The target is thioredoxin from Bacteroidota.

Target sequence: MKKIQTLLVYSFLLFAFASTAYSQNVKLLTVDQLYERVNKGKDSTYVVNFWATWCGPCVKELPHFEKLQSEYKTEKLAVLLVSVDFKSKLNSAVIPFVKRKKMKNEVFLLNESSPQEYIDRIDPSWSGSIPATIFIKGDKRKFIETELTYDQLLTEYKKL

Starting binder: DERRRDRFRRILEKFAKKFKENGGNEDFLDLLKAYVDKESDEDVEERLWRLMNEYYYQIKAKAQ

Computed backbone of the complex, before any changes:
């Protein structure tokens, strides 16, 4: 009987460790690395959403991006969810948020020191307000600086 | 350095346009610009950027 109880405890601990490893999949991403990713997939569509854990409107729209990726999984589509939370908040805010929301899509934290280092490099017209979304396919590009409904998000995806 | 401040001033000007279009107070924007010119460092600018977004959400919600 002790051997069976010991095996159950080890199985439980292994399961718990697997859950912890999942929560460490938020990758750091520079603006240069973002554009390297997009440039590799010229025949793919990229939907890049900039959000933060403290942004109420951003958090409200996140399910729409996950729905888009799920419903169009057979198309050449990559939805990239890029947090602009401070890098120092990776472990205290971003990772716990991603785990709590069970986010399955590609999630990044922007690896730039400050908004001044990236806002103009992402789009010269960007005021720095979030949520903001880039739609990219090959040479086609559109930047939208407002919260989107699912229907609005889908409409913009289909226009590419 | 001065290039960093110039980039942040440009961001404030773009935000100011969007803020005014949604009924924001111009005196608040003038205070933000003066503050950046005098006191801005990288940490202060990050906190101001978050504050600008949070205040913008309040303004936008009232306009609806």
């Amino acid at each position: 009987m002790k051997k069976i109880q010991t095996l159950l405890v080890y199985s439980f601990l292994l399961f718990a460790f697997a859950s912890t490893a999942y929560s460490q999949n938020v990758k750091l991403l520079t603006v240069d690395q973002l554009y390297e990713r997009v440039n590799k997939g010229k025949d793919s569509t990229y939907v890049v959403n900039f959000w933060a854990t403290w942004c109420g409107p951003c958090v409200k729209e996140l399910p729409h991006f996950e729905k888009l990726q799920s419903e169009y999984k057979t198309e050449k589509l990559a939805v990239l969810l890029v947090s602009v939370d401070f890098k120092s908040k990776l472990n205290s805010a971003v990772i716990p948020f991603v785990k709590r929301k069970k986010m399955k899509n590609e999630v990044f934290l922007l690896n730039e020191s400050s908004p001044q280092e990236y806002i103009d490099r992402i789009d010269p017209s960007w005021s720095g307000s979030i949520p903001a979304t880039i739609f990219i396919k090959g040479d086609k590009r559109k930047f939208i600086e407002t919260e989107l409904t699912y229907d609005q998000l889908l409409t913009e995806y289909k226009k590419l | 350095d001065e290039r960093r401040r110039d980039r942040f001033r440009r961001i404030l000007e773009k935000f100011a346009k969007k803020f005014k279009e949604n009924g924001g107070n111009e005196d608040f924007l003038d205070l933000l610009k003066a503050y950046v010119d005098k006191e801005s460092d990288e940490d202060v600018e990050e906190r101001l950027w978050r504050l600008m977004n949070e205040y913008y959400y309040q303004i936008k919600a009232k306009a609806q």

All structures and outcomes here are computed predictions, and none has been measured in a laboratory.

## Trial 1: R50D and Y57I

R50D with Y57I ranks worse than the starting binder, which remains the working design. Both positions lie on binder helix 3, where R50 rests against target W54, and Y57 covers target C55 and P57 while hydrogen bonding to the backbone of target I130. The variant has no reliable placement. Its shorter side chains may leave this surface poorly covered, though either mutation could be responsible.

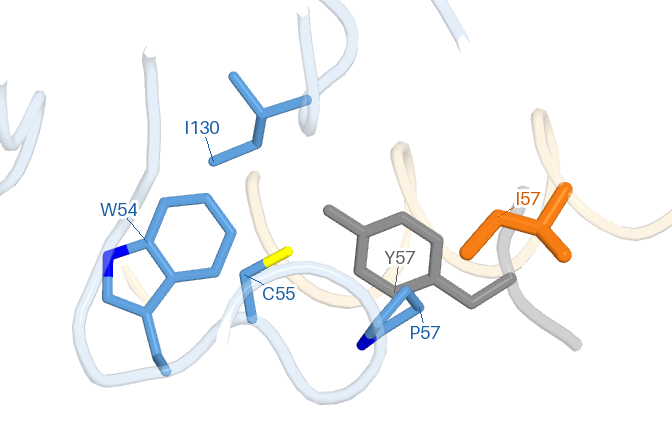
Y57I near target W54, C55, P57 and I130, with the old side chain gray, the new one orange and target residues blue. Throughout, dashed lines are the polar contacts of just the one model drawn; some don't hold up in repeat predictions, and the text doesn't count them.

## Trial 2: E42Y and N53P

The predicted effect of E42Y and N53P is negative, and neither is kept. In helix 3, E42 only grazes target S113, but N53 contacts target W54 and S129 and hydrogen bonds to the target's I130 backbone. No dependable binding mode emerges. Proline is the likelier cause, since it lacks that side-chain amide and tends to break helices.

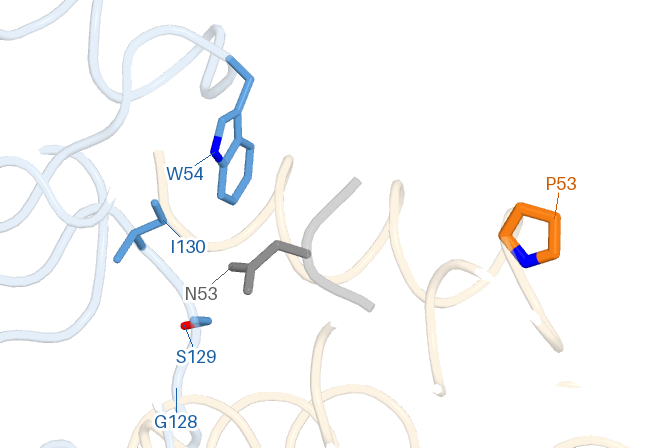
N53P laid onto the earlier pose, beside target W54, G128, S129 and I130.

## Trial 3: R10K and K18R

R10K and K18R, both in helix 1, are predicted to be neutral, so the working design stands. Position 10 has no steady contact with either side chain. K18 lies against target S127, whereas arginine reaches target E145, forming a salt bridge and a backbone hydrogen bond. New contacts alone evidently do not guarantee a better ranking.

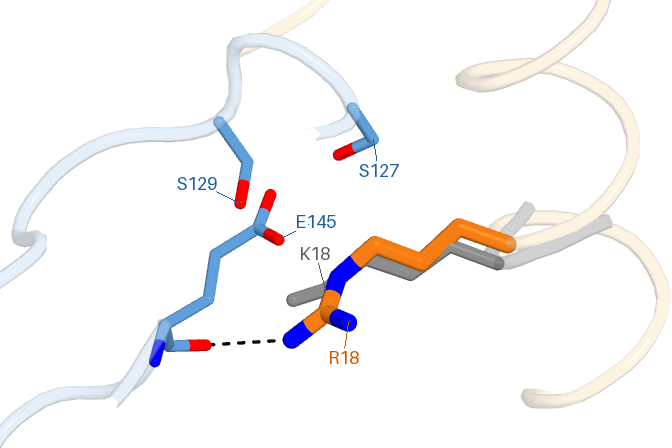
K18R with target S127, S129 and E145.

## Trial 4: K14R and W49Y

Together, K14R and W49Y are predicted to improve binding greatly, and this variant becomes the working design. In helix 1, K14 forms a salt bridge with target D120 and a hydrogen bond to the target's P124 backbone. Arginine keeps the bridge, lies along target S125, W126 and S127, and bonds to the W126 backbone. Its broad, flat guanidinium group plausibly suits this loop.

In helix 3, Y49 retains the tryptophan's contacts with target W54 and P115 and its hydrogen bond to the target's G128 backbone, while packing against G128 in place of V84. Binder R4 also gains a salt bridge to target E117. The credit cannot be divided between the mutations.

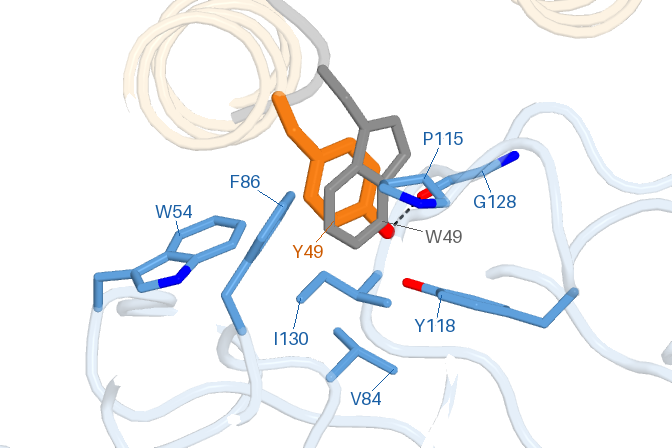
W49Y among target W54, V84, F86, P115, Y118, G128 and I130.

## Trial 5: R14A and E46P

R14A plus E46P is expected to hurt badly and is discarded. Alanine cannot reproduce R14's grip on target D120 and the adjoining loop. Proline replaces E46, which packs against target F86 and pairs with target K89, and it may also distort helix 3. Either could explain why the binder finds no convincing position.

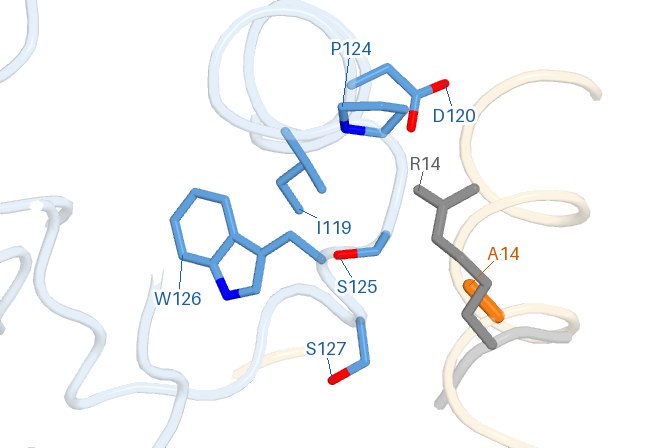
R14A laid onto the earlier pose, near target D120 and P124 through S127.

## Trial 6: E46Q and R50E

The combination of E46Q and R50E is predicted to be beneficial, and both enter the working design. Q46 gives up the salt bridge to target K89 but stays against target F86 and hydrogen bonds to the target's V84 backbone. Unlike glutamate, its amide can donate to a backbone carbonyl. E50 keeps the arginine's packing on target W54 and adds a hydrogen bond to it.

Elsewhere, binder R7 and E45 gain hydrogen bonds to target Q116 and S114 respectively, while binder R4 loses its salt bridge. The new polar contacts may outweigh the lost charge pairs.

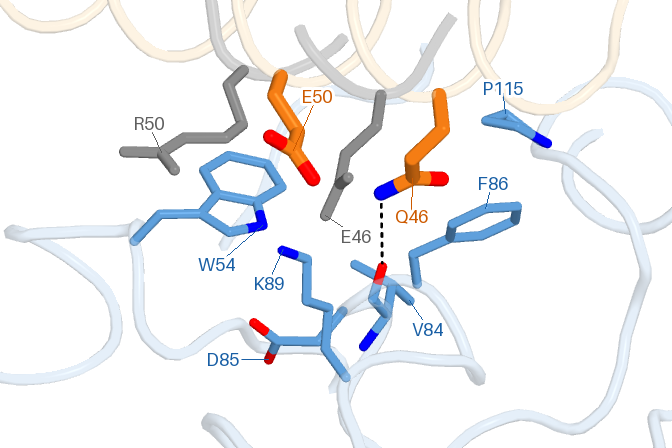
E46Q and R50E beside target W54, V84, F86 and K89.

## Trial 7: E50M and Y57H

With E50M and Y57H, the predicted effect is neutral, and the working design is unchanged. M50 still touches target W54, without the hydrogen bond. H57 retains tyrosine's contacts with target C55 and P57 and its bond to the target's I130 backbone, although it packs less against I130. The bond at position 50 thus looks dispensable, and a smaller ring seems acceptable at 57.

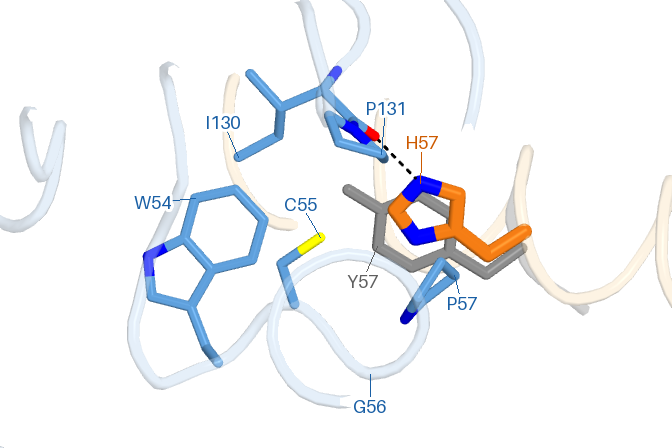
Y57H with target W54, C55, P57 and I130.

## Trial 8: E42S and N53F

E42S and N53F rank far worse and are set aside. E42 contacts target S113, while N53 sits against target W54 and hydrogen bonds to the target backbone at G128 and I130. The variant's placement is uncertain. Phenylalanine is bulky and cannot make those bonds, so this second replacement of N53 suggests a need for a compact polar residue, although position 42 changes both times.

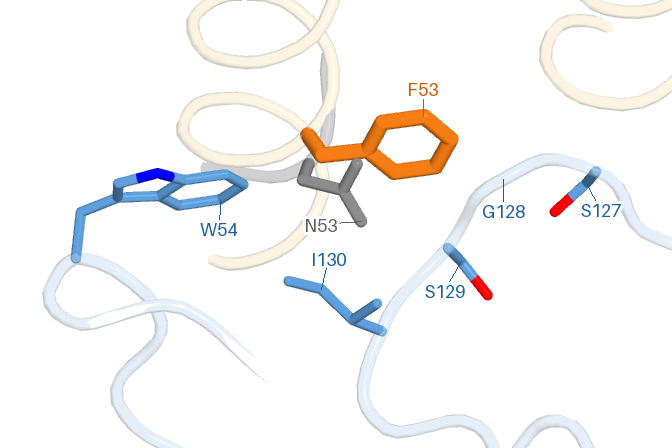
N53F near target W54, G128, S129 and I130.

## Trial 9: R14Q and E50R

Pairing R14Q with E50R is predicted to impair binding severely, so neither is adopted. Uncharged Q14 merely brushes target D120 and the loop that R14 holds, while R50 touches target W54 without a hydrogen bond. The binder shifts, and its R7 loses bonds to target Q116 and E117. Since the trial 4 design accommodates R50, losing R14 is probably the larger problem.

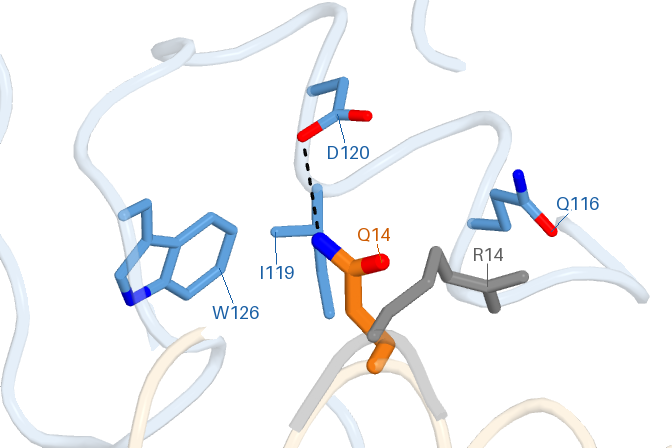
R14Q near target Q116, I119, D120 and W126, with the old binder laid onto the new pose.

## Trial 10: I11M and E50S

The predicted effect of I11M and E50S is strongly negative, leaving the working design as it is. In helix 1, I11 fits against target Q116 and I119, whereas methionine contacts target P115 and I119. S50 touches target W54 but no longer bonds to it. The pose moves, breaking binder R7's hydrogen bonds to target Q116. Branched isoleucine may seat the helix better than flexible methionine, but serine could also contribute.

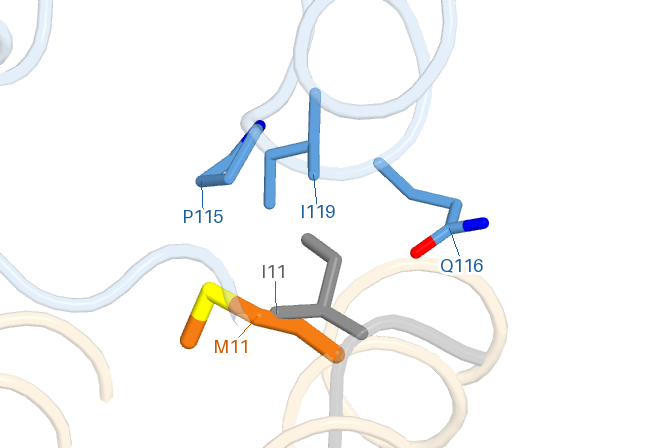
I11M near target P115, Q116 and I119, with the old binder laid onto the new pose.

## Trial 11: E42I and D43S

E42I with D43S ranks about level with the working design and is not carried forward. I42 keeps the contact with target S113 and adds target F86, which S43, like the aspartate before it, only skims. Binder K18 loses a hydrogen bond to target S129. Neither acidic side chain appears essential at this end of helix 3.

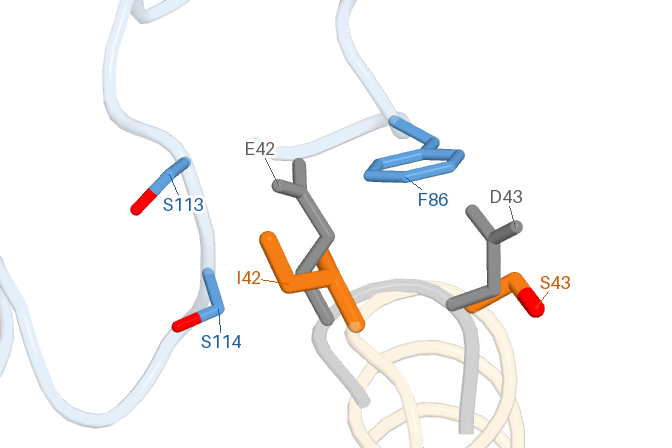
E42I and D43S beside target F86, S113 and S114.

## Trial 12: K18H and M52N

K18H and M52N are predicted to be highly deleterious, and both are dropped. In the working design, K18 hydrogen bonds to target S129 and forms a salt bridge and backbone bond with target E145. M52, on helix 3, scarcely meets target S127. The variant yields no trustworthy pose. Histidine lacks lysine's reach and dependable charge, while asparagine might weaken the binder's helix.

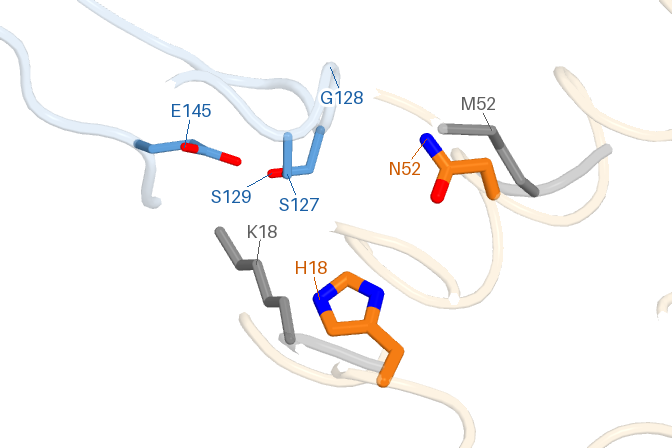
K18H and M52N laid onto the earlier pose, near target S127, S129 and E145.

## Trial 13: R14L and Q46R

R14L alongside Q46R ranks much worse, and the working design stays. Leucine offers neither a charge for target D120 nor donors for the target's P124 and W126 backbone. Arginine puts a longer, charged side chain where Q46 meets target V84 and F86. With no credible placement, the cause is unresolved, but every variant that replaces R14 fares poorly.

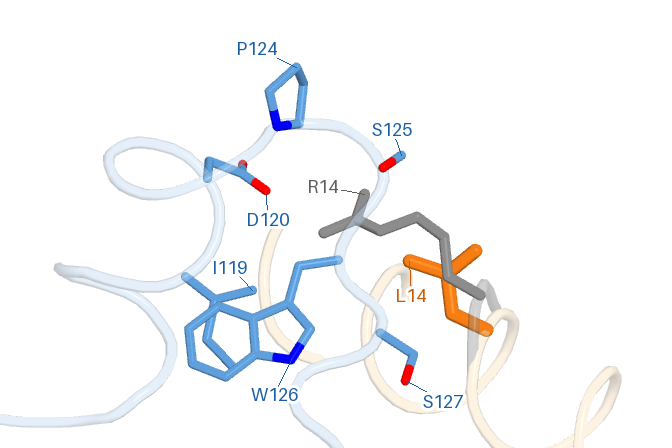
R14L near target D120, P124, S125, W126 and S127.

## Trial 14: K18L and E45H

A large negative effect is predicted for K18L with E45H, which are not retained. L18 makes no steady contact, giving up lysine's bonds to target S129 and E145. On helix 3, E45 hydrogen bonds to target S114, whereas histidine lies against target F86 and P115. The binder moves and its R7 loses hydrogen bonds to target Q116, suggesting that the vanished polar contacts help to position it.

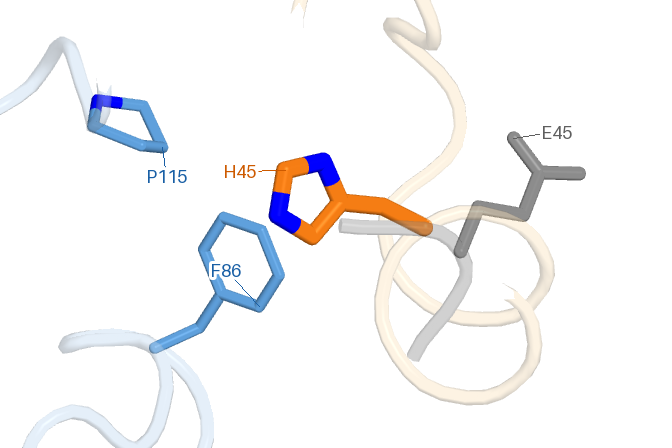
E45H beside target F86 and P115, with the old binder laid onto the new pose.

## Trial 15: E42D and Y57F

E42D and Y57F are expected to help, and they join the working design. The shorter D42 contacts target F86 as well as S113. F57 loses tyrosine's hydrogen bond to the target's I130 backbone, but keeps packing against target C55, P57 and I130 and adds W54. This largely nonpolar patch may value ring packing above the hydroxyl, though neither mutation is tested alone. Binder E45 also gains a hydrogen bond to target Q116, while binder K18 loses its bond to target S129.

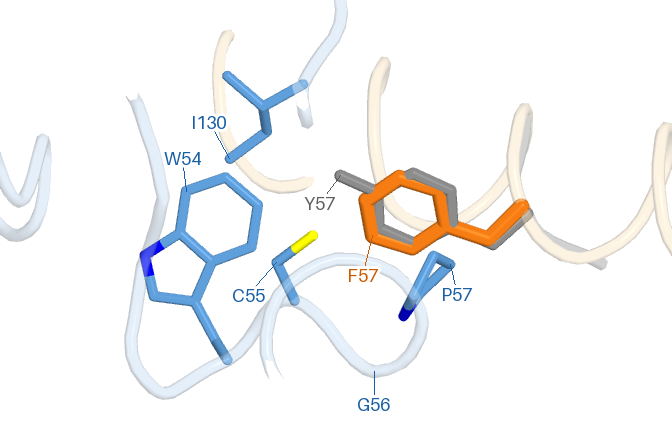
Y57F with target W54, C55, G56, P57 and I130.

## Trial 16: V44G and E45A

The pair V44G and E45A is predicted to be neutral and is not taken up. Position 44, in helix 3, has no steady target contact before or after. A45 loses glutamate's hydrogen bonds to target S114 and Q116 and touches them only lightly. Binder E39 gains a bond to target Q116 as binder R7 loses one, which may partly compensate.

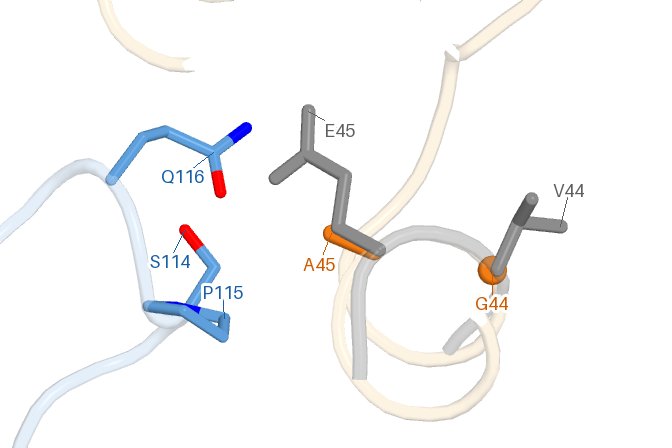
E45A and V44G, with target S114, P115 and Q116.

## Trial 17: K18L and D43E

K18L combined with D43E is expected to hurt considerably, so the working design holds. Leucine loses K18's hydrogen bond to the target's E145 backbone and makes only glancing contact there. E43 packs against target F86 just as D43 does. The contacts point toward the loss of lysine, without clearing D43E.

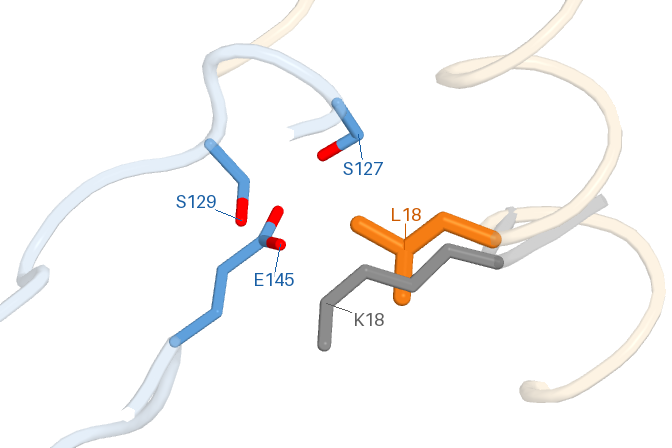
K18L near target S127, S129 and E145.

## Trial 18: K18L and E45A

When K18L accompanies E45A, the design ranks far worse and is passed over. L18 has no lasting contact, and A45 sits against target F86 instead of bonding to target S114 and Q116. The binder shifts, pulling its R7 off target Q116. Because E45A is tolerated in trial 16, K18L is the stronger suspect, perhaps because leucine cannot serve the polar site at target E145.

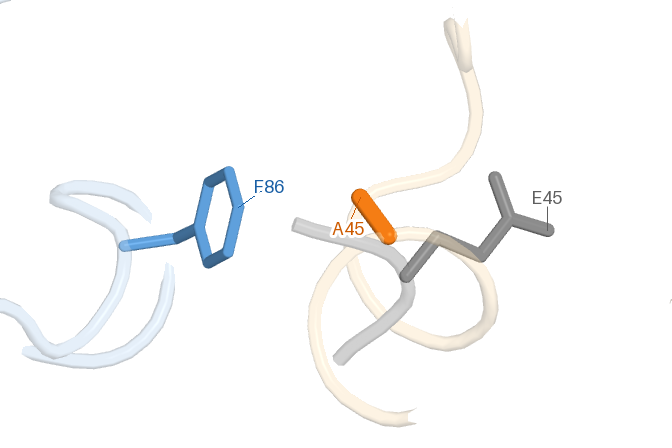
E45A beside target F86, with the old binder laid onto the new pose.

## Trial 19: D43E and E45A

D43E and E45A together are predicted to impair binding sharply, and neither is kept. They lengthen the side chain facing target F86 and remove the one bonding to target S114 and Q116. No reliable pose results. The contacts do not readily explain this, since each mutation has appeared before with the binder still in place. D43E may carry a cost of its own, or the two may be poorly tolerated together.

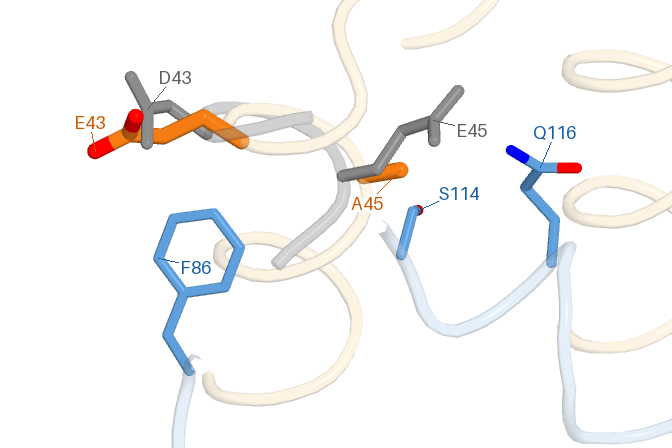
E45A and D43E laid onto the earlier pose, near target F86, S114 and Q116.

## What this target wants

The best design is that of trial 15, carrying K14R, E42D, E46Q, W49Y, R50E and Y57F. It ranks far above the starting binder, and its interface is predicted with confidence.

Final binder: DERRRDRFRRILERFAKKFKENGGNEDFLDLLKAYVDKESDDDVEQRLYELMNEYYFQIKAKAQ

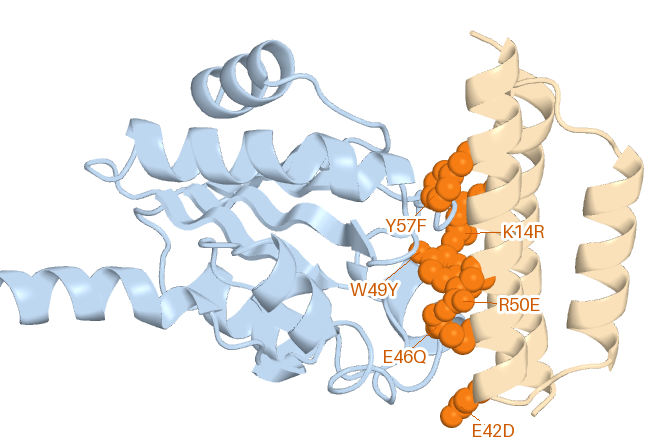
The final complex, with the target pale blue, the binder pale orange and side chains that differ from the start as orange spheres.

On binder helix 1, the predictions favor arginine at 14, pairing with target D120 and bonding to the backbone of the adjoining loop, and a long basic residue at 18 that reaches target E145. I11 supplies compact packing against target Q116 and I119, while R7, never varied, engages target Q116 and E117.

On helix 3, they favor tyrosine at 49 between target W54, P115 and G128, asparagine at 53 for the target's G128 and I130 backbone, and an aromatic ring at 57 over target C55 and P57. Q46 and E50 add hydrogen bonds to target V84 and W54, although methionine is tolerated at 50. Position 42 accepts several side chains near target F86 and S113.

The predictions argue against proline within helix 3, a bulky ring at 53, giving up the positive charge at 14 or 18, and glutamate at 43. Removing E45 is risky in some combinations. Because every trial changes two residues, these preferences are inferences, firmest where different pairings agree.